Engineer: The target is the ascorbate-specific EIIA component of a phosphotransferase system from Anaerolineales, possibly a single domain of it. Its site is a helical surface with neighbouring loops, and the binder is a 63-residue minibinder.

Target sequence: MLSKYLSPQAILLQVPVKDWKEAVEMGGALLVDTGKCEPRYVDAMVRAVQDLGPYMVLAPGLSLAHARPEDGALQVGMSIVSLSTPVDFGSEANDPVQLVISFCGIDHSSHIEMLKSLAEFLVVEENQNLLKSSNSIEEILKAFQ

Starting binder: MKTKIDVFVEFLEVLLEYLDDDEFDYAFDLLDEFLAAYSRPGITVEELEEVKEEIKEEIKRRR

Here is the predicted structure of the unmutated complex.
Amino acid sequence: MLSKYLSPQAILLQVPVKDWKEAVEMGGALLVDTGKCEPRYVDAMVRAVQDLGPYMVLAPGLSLAHARPEDGALQVGMSIVSLSTPVDFGSEANDPVQLVISFCGIDHSSHIEMLKSLAEFLVVEENQNLLKSSNSIEEILKAFQ
Amino acid sequence: MKTKIDVFVEFLEVLLEYLDDDEFDYAFDLLDEFLAAYSRPGITVEELEEVKEEIKEEIKRRR
């Protein structure tokens, strides 16, 4: 039931980027543009990768980017950016990254429920591949229903 | 066969079951702790399950 957390305006597919920072900034910009967080939240996401390393790279090719609610989260939200030019985050096991999923939250239950729904979707490898390779926002939104 | 993402789902269930809505800072702390372990090179599914159980027991002790 991911469809309630994700709008078409929060999805960009097969985007060319120069590096991980540009990829994270793009995912964060979607959250800002859909009213889910303030611009400073995007800066915090970038700082988390810089300061903590690529701890958010969860599987081959997949990053789950976030910051803390106090860094400017306004609502529970998610964005998806798939990359035509995979980039390195610095994770030896999981680089290069093709898929950056970003999220923010303001309360425990809705934020964790969103992440659980996402994780349940990603358990199925075919769903990971869909997100990495699809050129159709409608296809992705339909898979989330 | 259980994957690391399956363990992540189970971990998120622990957070939903054992934490109250007013504990969101703690929930974020535990999420970041779990993800740090998750991303360790070479961590196994079994080791990640142990991390999940250690966090679950920590939550229970705090009750």
């Amino acid at each position: 039931m991911l469809s309630k957390y994700l709008s078409p305006q929060a999805i960009l597919l097969q985007v060319p980027v120069k590096d991980w920072k540009e990829a994270v900034e793009m995912g964060g910009a979607l959250l800002v543009d859909t009213g889910k967080c303030e611009p400073r939240y995007v800066d915090a996401m970038v700082r988390a990768v810089q300061d903590l390393g690529p701890y958010m790279v969860l599987a081959p090719g997949l990053s789950l980017a976030h910051a803390r609610p106090e860094d400017g989260a306004l609502q529970v939200g998610m964005s998806i950016v798939s990359l035509s030019t995979p980039v390195d985050f610095g994770s030896e096991a999981n680089d290069p990254v093709q898929l950056v999923i970003s999220f923010c939250g303001i309360d425990h239950s809705s934020h964790i429920e969103m992440l659980k729904s996402l994780a349940e979707f990603l358990v199925v490898e075919e769903n990971q591949n869909l997100l990495k390779s699809s050129n159709s926002i409608e296809e992705i939104l339909k898979a989330f229903q | 066969m259980k994957t690391k993402i399956d363990v992540f789902v189970e971990f998120l269930e622990v957070l939903l079951e054992y934490l109250d809505d007013d504990e969101f800072d703690y929930a974020f702390d535990l999420l970041d702790e779990f993800l740090a372990a998750y991303s360790r090179p070479g961590i196994t599914v079994e080791e990640l399950e142990e991390v999940k159980e250690e966090i679950k027991e920590e939550i229970k002790r705090r009750r």

How do they meet?

Analyst: Every structure and binding effect here is computed by a prediction model, not measured. The binder's first helix lies along target Ile112, Leu115, Lys116, Ala119 and Val123. The following loop meets target His108 and Ser109, and the second helix runs past target Arg68 toward Tyr55 and Leu58.

Engineer: The first trial puts Glu13Tyr + Asp21Gln into the binder. What happens?

Analyst: Glu13 rests against target Lys116, near the like-charged Glu120, and Asp21 hydrogen-bonds to target Ser109. The pair is expected to reduce affinity. Tyr13 bonds to Glu120 and Gln21 to Ser109, but binder Leu19 and Ala27 lose contact with target His108, which may outweigh those bonds.

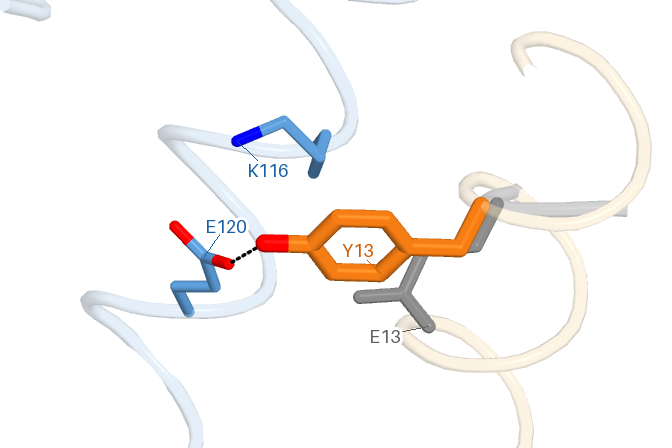
Glu13Tyr beside target Lys116 and Glu120, with the old side chain gray, the new one orange and target residues blue. Only one of the repeated predictions is pictured each time, with dashes for its possible hydrogen bonds; the discussion ignores those that don't recur across predictions.

Engineer: What about Asp21Asn + Ser39Leu?

Analyst: Asp21 bonds to target Ser109, while Ser39, in the second helix, touches target Tyr55. This variant is predicted to bind more weakly. Asn21 adds a bond to target His108 and Leu39 keeps Tyr55, but the first helix gives up contacts with target Leu64, Leu122 and Val123, a possible cause.

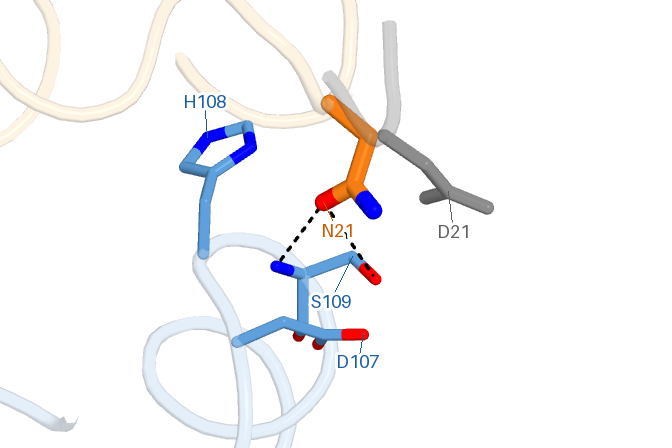
Asp21Asn with target Asp107, His108 and Ser109.

Engineer: And Glu13Trp + Asp21Glu + Phe28Gln + Ala36Phe?

Analyst: On the target, Glu13 meets Lys116, Asp21 meets Ser109, Phe28 lies against Arg68, Pro69 and His111, and Ala36 grazes Tyr55. Predicted affinity is about unchanged, so the starting design stays. Gln28 hydrogen-bonds to His111 and Phe36 covers target Leu52 and Tyr55, but Glu21 approaches the like-charged target Asp107. Gains and costs may cancel.

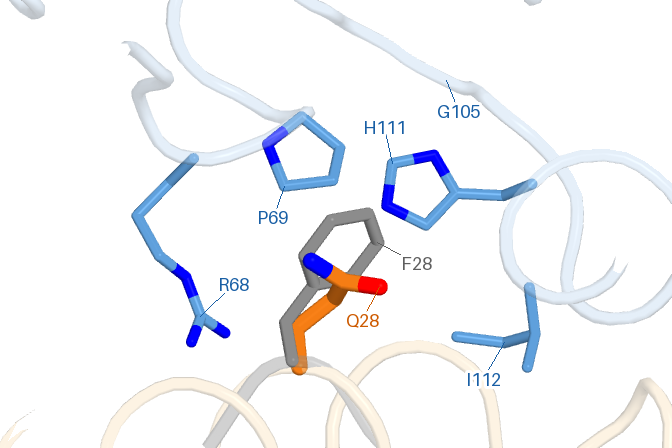
Phe28Gln with target Arg68, Pro69 and His111.

Engineer: How does Phe8Leu + Ala27Ser + Asp32Glu + Ser39Thr fare?

Analyst: Phe8 touches target Leu64 and Ala119, Ala27 touches His108, Asp32 engages His66 and Arg68, and Ser39 meets Tyr55. The variant is superior by the score and becomes the best design so far. Ser27's hydroxyl adds a hydrogen bond to His108, while Leu8 keeps Ala119, Glu32 the Arg68 salt bridge and Thr39 Tyr55. The new bond may help, though no substitution is isolated.

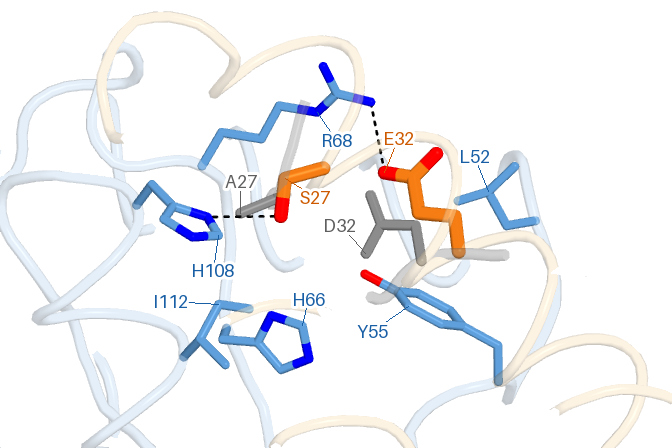
Asp32Glu and Ala27Ser with target Tyr55, His66, Arg68 and His108.

Engineer: From that design, what does Phe24Tyr + Phe28Ala + Pro41Ala do?

Analyst: Phe24 sits among target Pro69, Glu70, Asp107 and His108, Phe28 against His66, Arg68 and His111, and loop residue Pro41 against Glu92. The set is expected to reduce affinity greatly. Tyr24 bonds to His111, but neither alanine holds a lasting contact, so lost packing is a likely contributor.

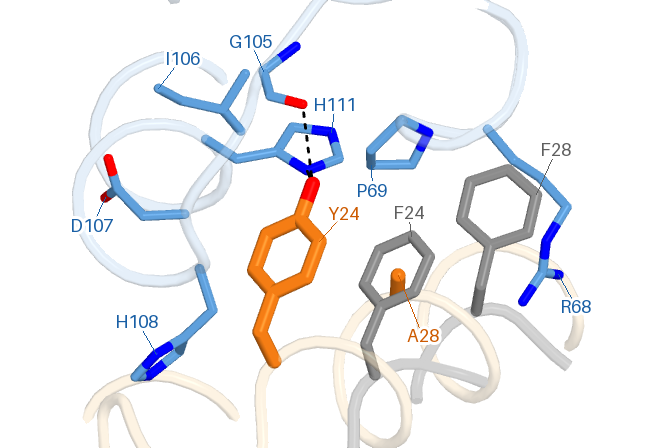
Phe24Tyr and Phe28Ala with target Arg68, Pro69, His108 and His111.

Engineer: What comes of Val9Asp + Glu13Gln + Leu19Ser + Asp21His?

Analyst: Val9 contacts target Lys116, Ala119 and Glu120, and Glu13 shares Lys116. Leu19's backbone bonds to target His108, and Asp21 to Ser109. The result is far inferior by the score, and the binder cannot be placed reliably. One guess is that Asp9 puts a poorly tolerated negative charge beside Glu120.

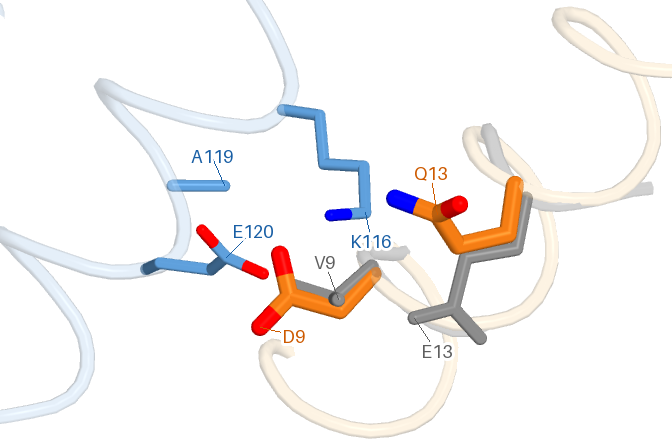
Val9Asp and Glu13Gln, overlaid on the earlier design's pose, with target Lys116, Ala119 and Glu120.

Engineer: And Ser27His + Thr39Asp?

Analyst: Ser27 hydrogen-bonds to target His108, and Thr39 leans on target Tyr55. Weaker binding is predicted. Asp39 touches target Pro54 and Tyr55. His27 still touches His108 but without the bond, and the backbones of binder Leu15 and Leu19 lose theirs to it too. The larger ring may disturb the fit around that histidine.

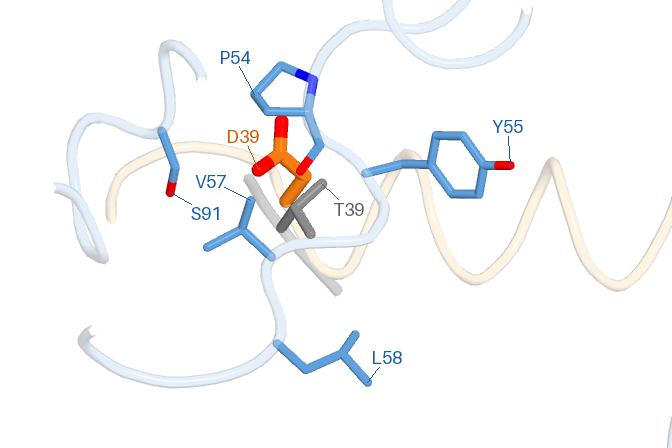
Thr39Asp with target Pro54, Tyr55 and Leu58.

Engineer: What about Val9Ile + Tyr38Leu?

Analyst: Val9 lies against target Lys116, Ala119 and Glu120, while Tyr38 touches target Leu58 and bonds to its backbone. The pair is expected to enhance affinity, and both are carried forward. Ile9 extends to target Val123, and Leu38 keeps Leu58 without the bond. Better nonpolar fit at either position could explain it.

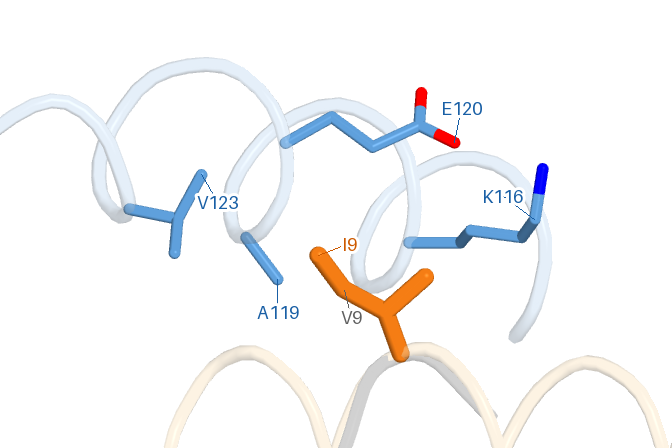
Val9Ile with target Lys116, Ala119, Glu120 and Val123.

Engineer: How does Phe28Met + Glu32Asp + Ala36Ile + Thr39Ser compare?

Analyst: Phe28 contacts target Arg68, Pro69 and His111. The other three border target Tyr55, with Glu32 also pairing with Arg68 and Thr39 touching Leu58. It is about level by the score and is not kept. Asp32 trades the salt bridge for hydrogen bonds to target Tyr55 and His66, Ile36 settles against Tyr55, Met28 drops Arg68 and Ser39 drops Leu58, perhaps an even exchange.

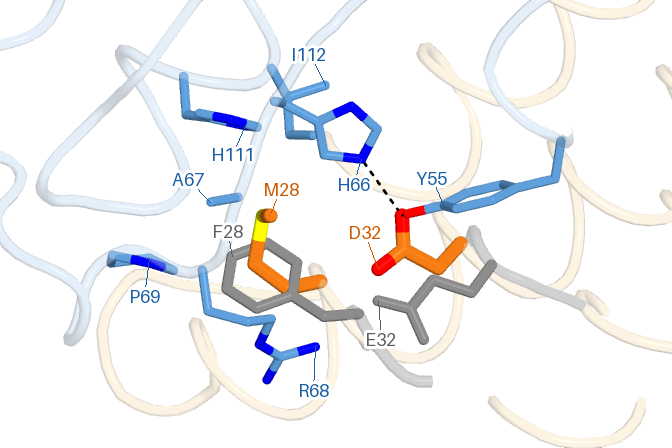
Phe28Met and Glu32Asp with target Tyr55, His66, Arg68 and His111.

Engineer: And Phe24Leu + Phe28Met + Glu33Lys?

Analyst: Here Phe24 touches target His108, Phe28 touches Arg68, Pro69 and His111, and Glu33 has no regular partner. This variant is predicted to bind more tightly, making it the best design so far. Leu24 adds Pro69, Met28 exchanges Pro69 for target Ile112, and Lys33 stays unengaged. Slimmer nonpolar side chains may fit better together, though a longer-range effect of the charge reversal is possible.

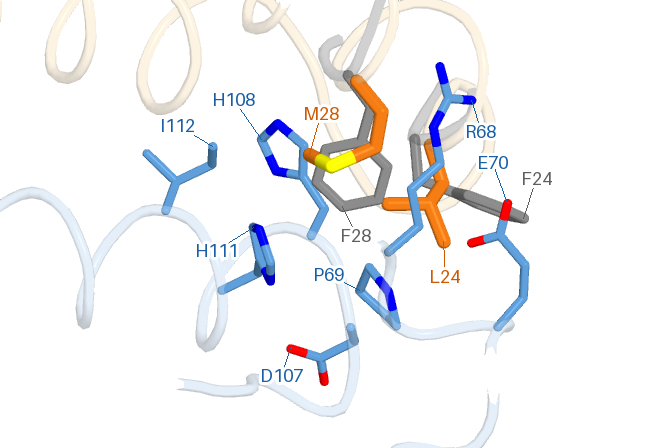
Phe28Met and Phe24Leu with target Arg68, Pro69, His108, His111 and Ile112.

Engineer: What does Ile5Phe + Leu15Tyr do to that design?

Analyst: In the first helix, Ile5 contacts target Ala119 and Val123, while Leu15 touches Ile112 and bonds through its backbone to His108. Much weaker binding is expected. Phe5 reaches toward target Leu58, Ala59 and Leu62, Tyr15 presses on His108, and binder Met28 loses Ile112. The rings may unsettle the helix, but the contacts do not clearly explain so large a drop.

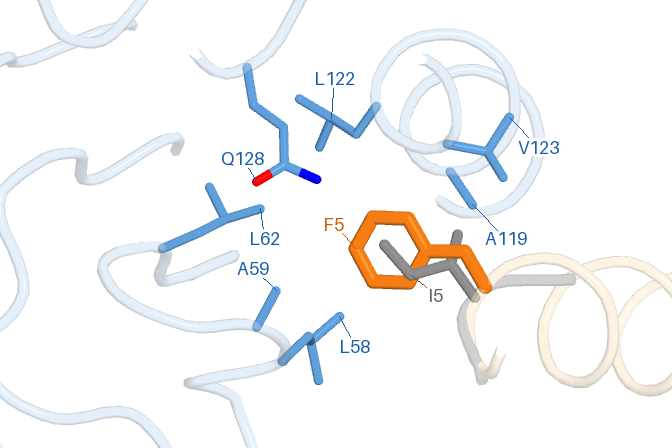
Ile5Phe with target Leu58, Ala59, Leu62, Leu122 and Val123.

Engineer: What about Ile5Val + Leu15Tyr + Asp25Tyr + Glu32Asp?

Analyst: Ile5 and Leu15 start with those same contacts, and Asp25 and Glu32 form salt bridges with target Arg68. By the score this is far inferior, with no dependable placement of the binder. Removing Asp25's charge could contribute, as could Tyr15, which the previous trial shares.

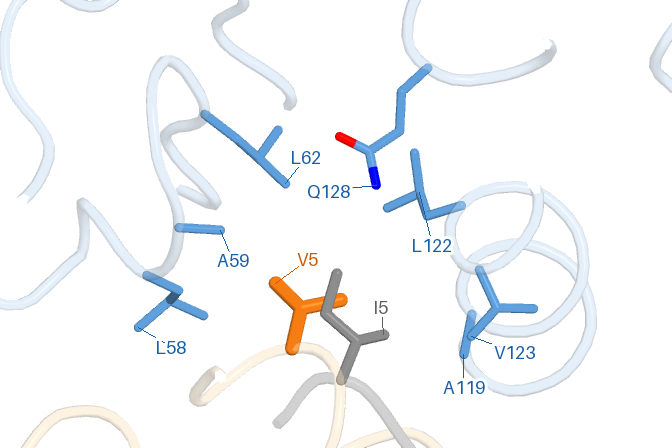
Ile5Val with target Ala119, Leu122 and Val123.

Engineer: And Ile5Leu + Ile9Val + Ser27Ala + Met28Phe?

Analyst: Both isoleucines touch target Ala119 and Val123, Ser27 bonds to His108, and Met28 reaches Ile112. These substitutions are expected to reduce affinity. Leu5 moves from Ala119 to target Leu122. The others restore starting residues and surrender position 9's reach to Val123, position 27's hydrogen bond and position 28's contact with Ile112, suggesting that some of these matter.

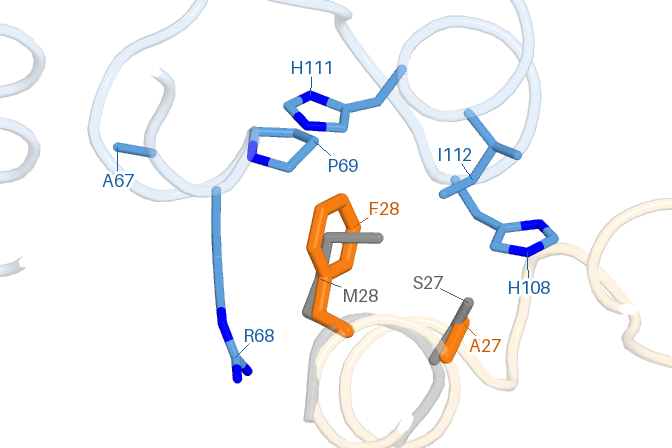
Met28Phe and Ser27Ala with target Arg68, His108, His111 and Ile112.

Engineer: How does Leu12Asp + Leu15Asn + Leu16His + Leu38Trp fare?

Analyst: The three first-helix leucines surround target Ile112, with Leu12 also touching Leu115 and Lys116, and Leu38 rests on target Leu58. The variant is predicted to bind far more weakly, and its position on the target is uncertain. Polar side chains probably dismantle the hydrophobic cluster, although Trp38's share is unknown.

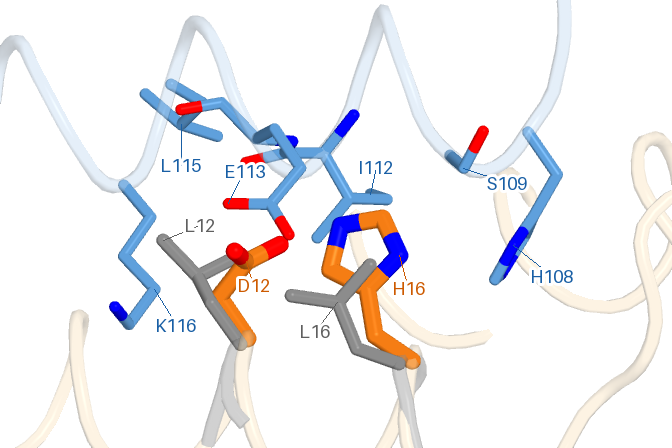
Leu12Asp and Leu16His, overlaid on the earlier design's pose, with target Ile112, Glu113, Leu115 and Lys116.

Engineer: What comes of Leu12Tyr + Leu24Tyr?

Analyst: Leu12 sits among target Ile112, Leu115 and Lys116, and Leu24 against Pro69 and His108. A large loss of affinity is predicted. Both tyrosines keep those partners, and Tyr24 bonds to target His111, yet binder Leu31 loses Leu115 and Thr39 loses target Leu58. The added bulk may prop the second helix away.

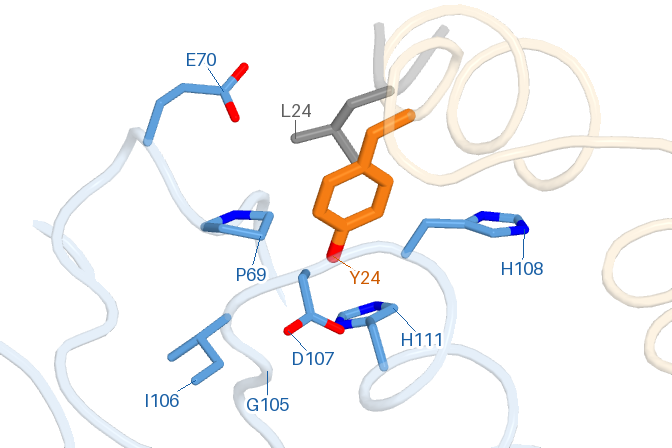
Leu24Tyr with target Pro69, Asp107, His108 and His111.

Engineer: And Ile5Phe + Glu13Leu + Thr39Met?

Analyst: Ile5 touches target Ala119 and Val123, Glu13 forms a salt bridge with Lys116, and Thr39 meets Tyr55 and Leu58. This trial is far inferior by the score. The binder shifts: Phe5 lies against Leu58, Met39 reaches target Leu52, Leu13 only brushes Lys116, and binder Leu12 leaves target Ile112. The new contacts seem a poor substitute for the original seating.

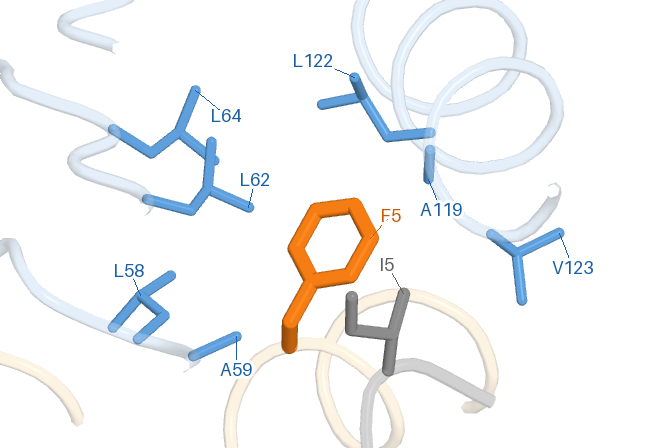
Ile5Phe with target Leu58, Leu62, Ala119 and Leu122.

Engineer: What about Leu24Arg + Leu38Asp?

Analyst: Leu24 contacts target Pro69 and His108, and Leu38 contacts Leu58. The pair is predicted to bind more weakly. Arg24 swaps Pro69 for target Asp107 without forming a salt bridge, and Asp38 scarcely reaches Leu58. Charged groups probably suit these nonpolar partners poorly.

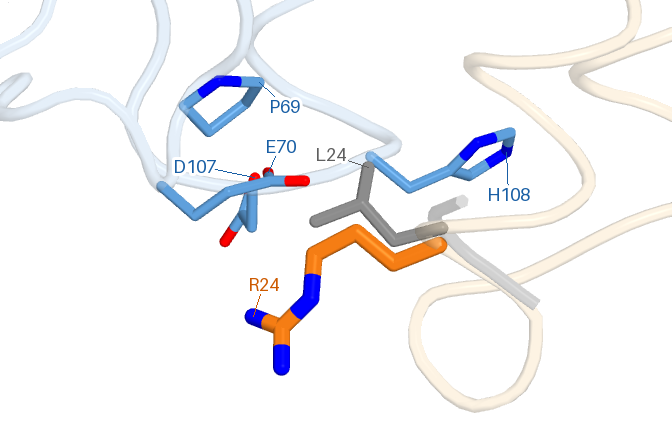
Leu24Arg with target Pro69, Glu70, Asp107 and His108.

Engineer: And Leu12Lys + Glu32Leu + Thr39Val?

Analyst: Leu12 lies among target Ile112, Leu115 and Lys116, Glu32 pairs with Arg68 beside Leu52 and Tyr55, and Thr39 touches Tyr55 and Leu58. The combination is expected to reduce affinity sharply. The binder moves, with Lys12 pairing with target Glu113, Leu32 meeting Leu64, His66 and Phe103, and Val39 meeting Leu122. Adding a charge to the hydrophobic face while removing a salt bridge may drive the move.

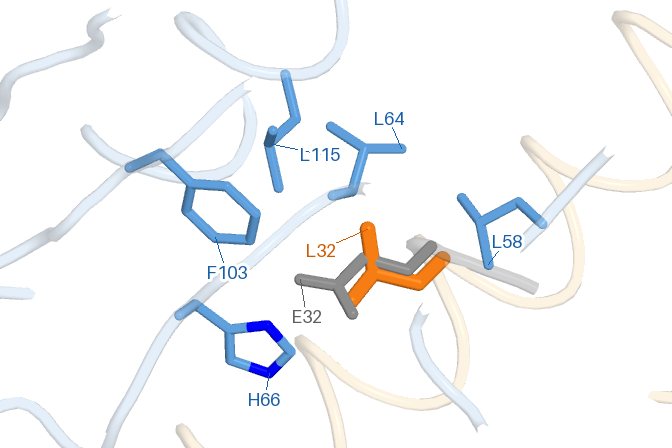
Glu32Leu, with the old binder overlaid on the new pose, beside target Leu64, His66 and Phe103.

Engineer: Which design is best overall?

Analyst: The one carrying Phe8Leu + Val9Ile + Phe24Leu + Ala27Ser + Phe28Met + Asp32Glu + Glu33Lys + Tyr38Leu + Ser39Thr. It is predicted to bind far more tightly than the start, with a confidently modelled interface.

Final binder: MKTKIDVLIEFLEVLLEYLDDDELDYSMDLLEKFLAALTRPGITVEELEEVKEEIKEEIKRRR

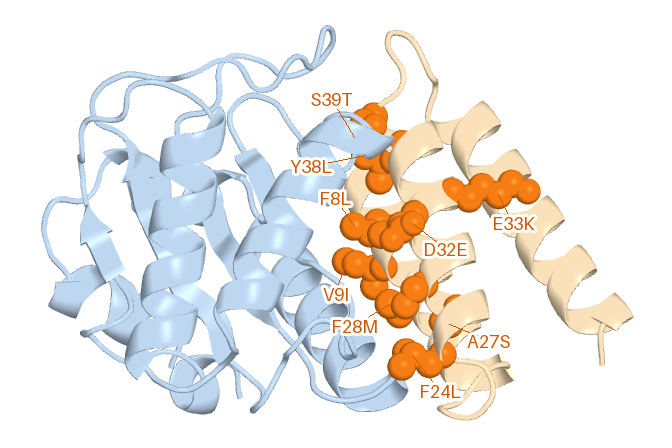
The whole final complex, with the target pale blue, the binder pale orange and side chains that differ from the start as orange spheres.

Engineer: So what does this target want from a binder?

Analyst: The predictions favor an aliphatic face on the first helix, with binder Ile5, Ile9, Leu12, Leu15 and Leu16 covering the target helix from Ile112 to Val123. Around target His108, they favor a small hydrogen-bonding Ser27, flanked by nonpolar Leu24 and Met28, with Asp21 retained in the loop. Acidic binder residues at 25, 29 and 32 complement target Arg68, while Leu35, Leu38 and Thr39 cover target Tyr55 and Leu58.

They disfavor charges at binder positions 9, 12, 24 and 38, aromatic rings at 5, 12 and 15, tyrosine at 24, histidine at 27 and alanine at 28. Because the substitutions come in groups, each preference is an inference. Extra local contacts often come with weaker predicted binding when existing ones are lost elsewhere, so the predictions favor side chains that fit while leaving both helices seated.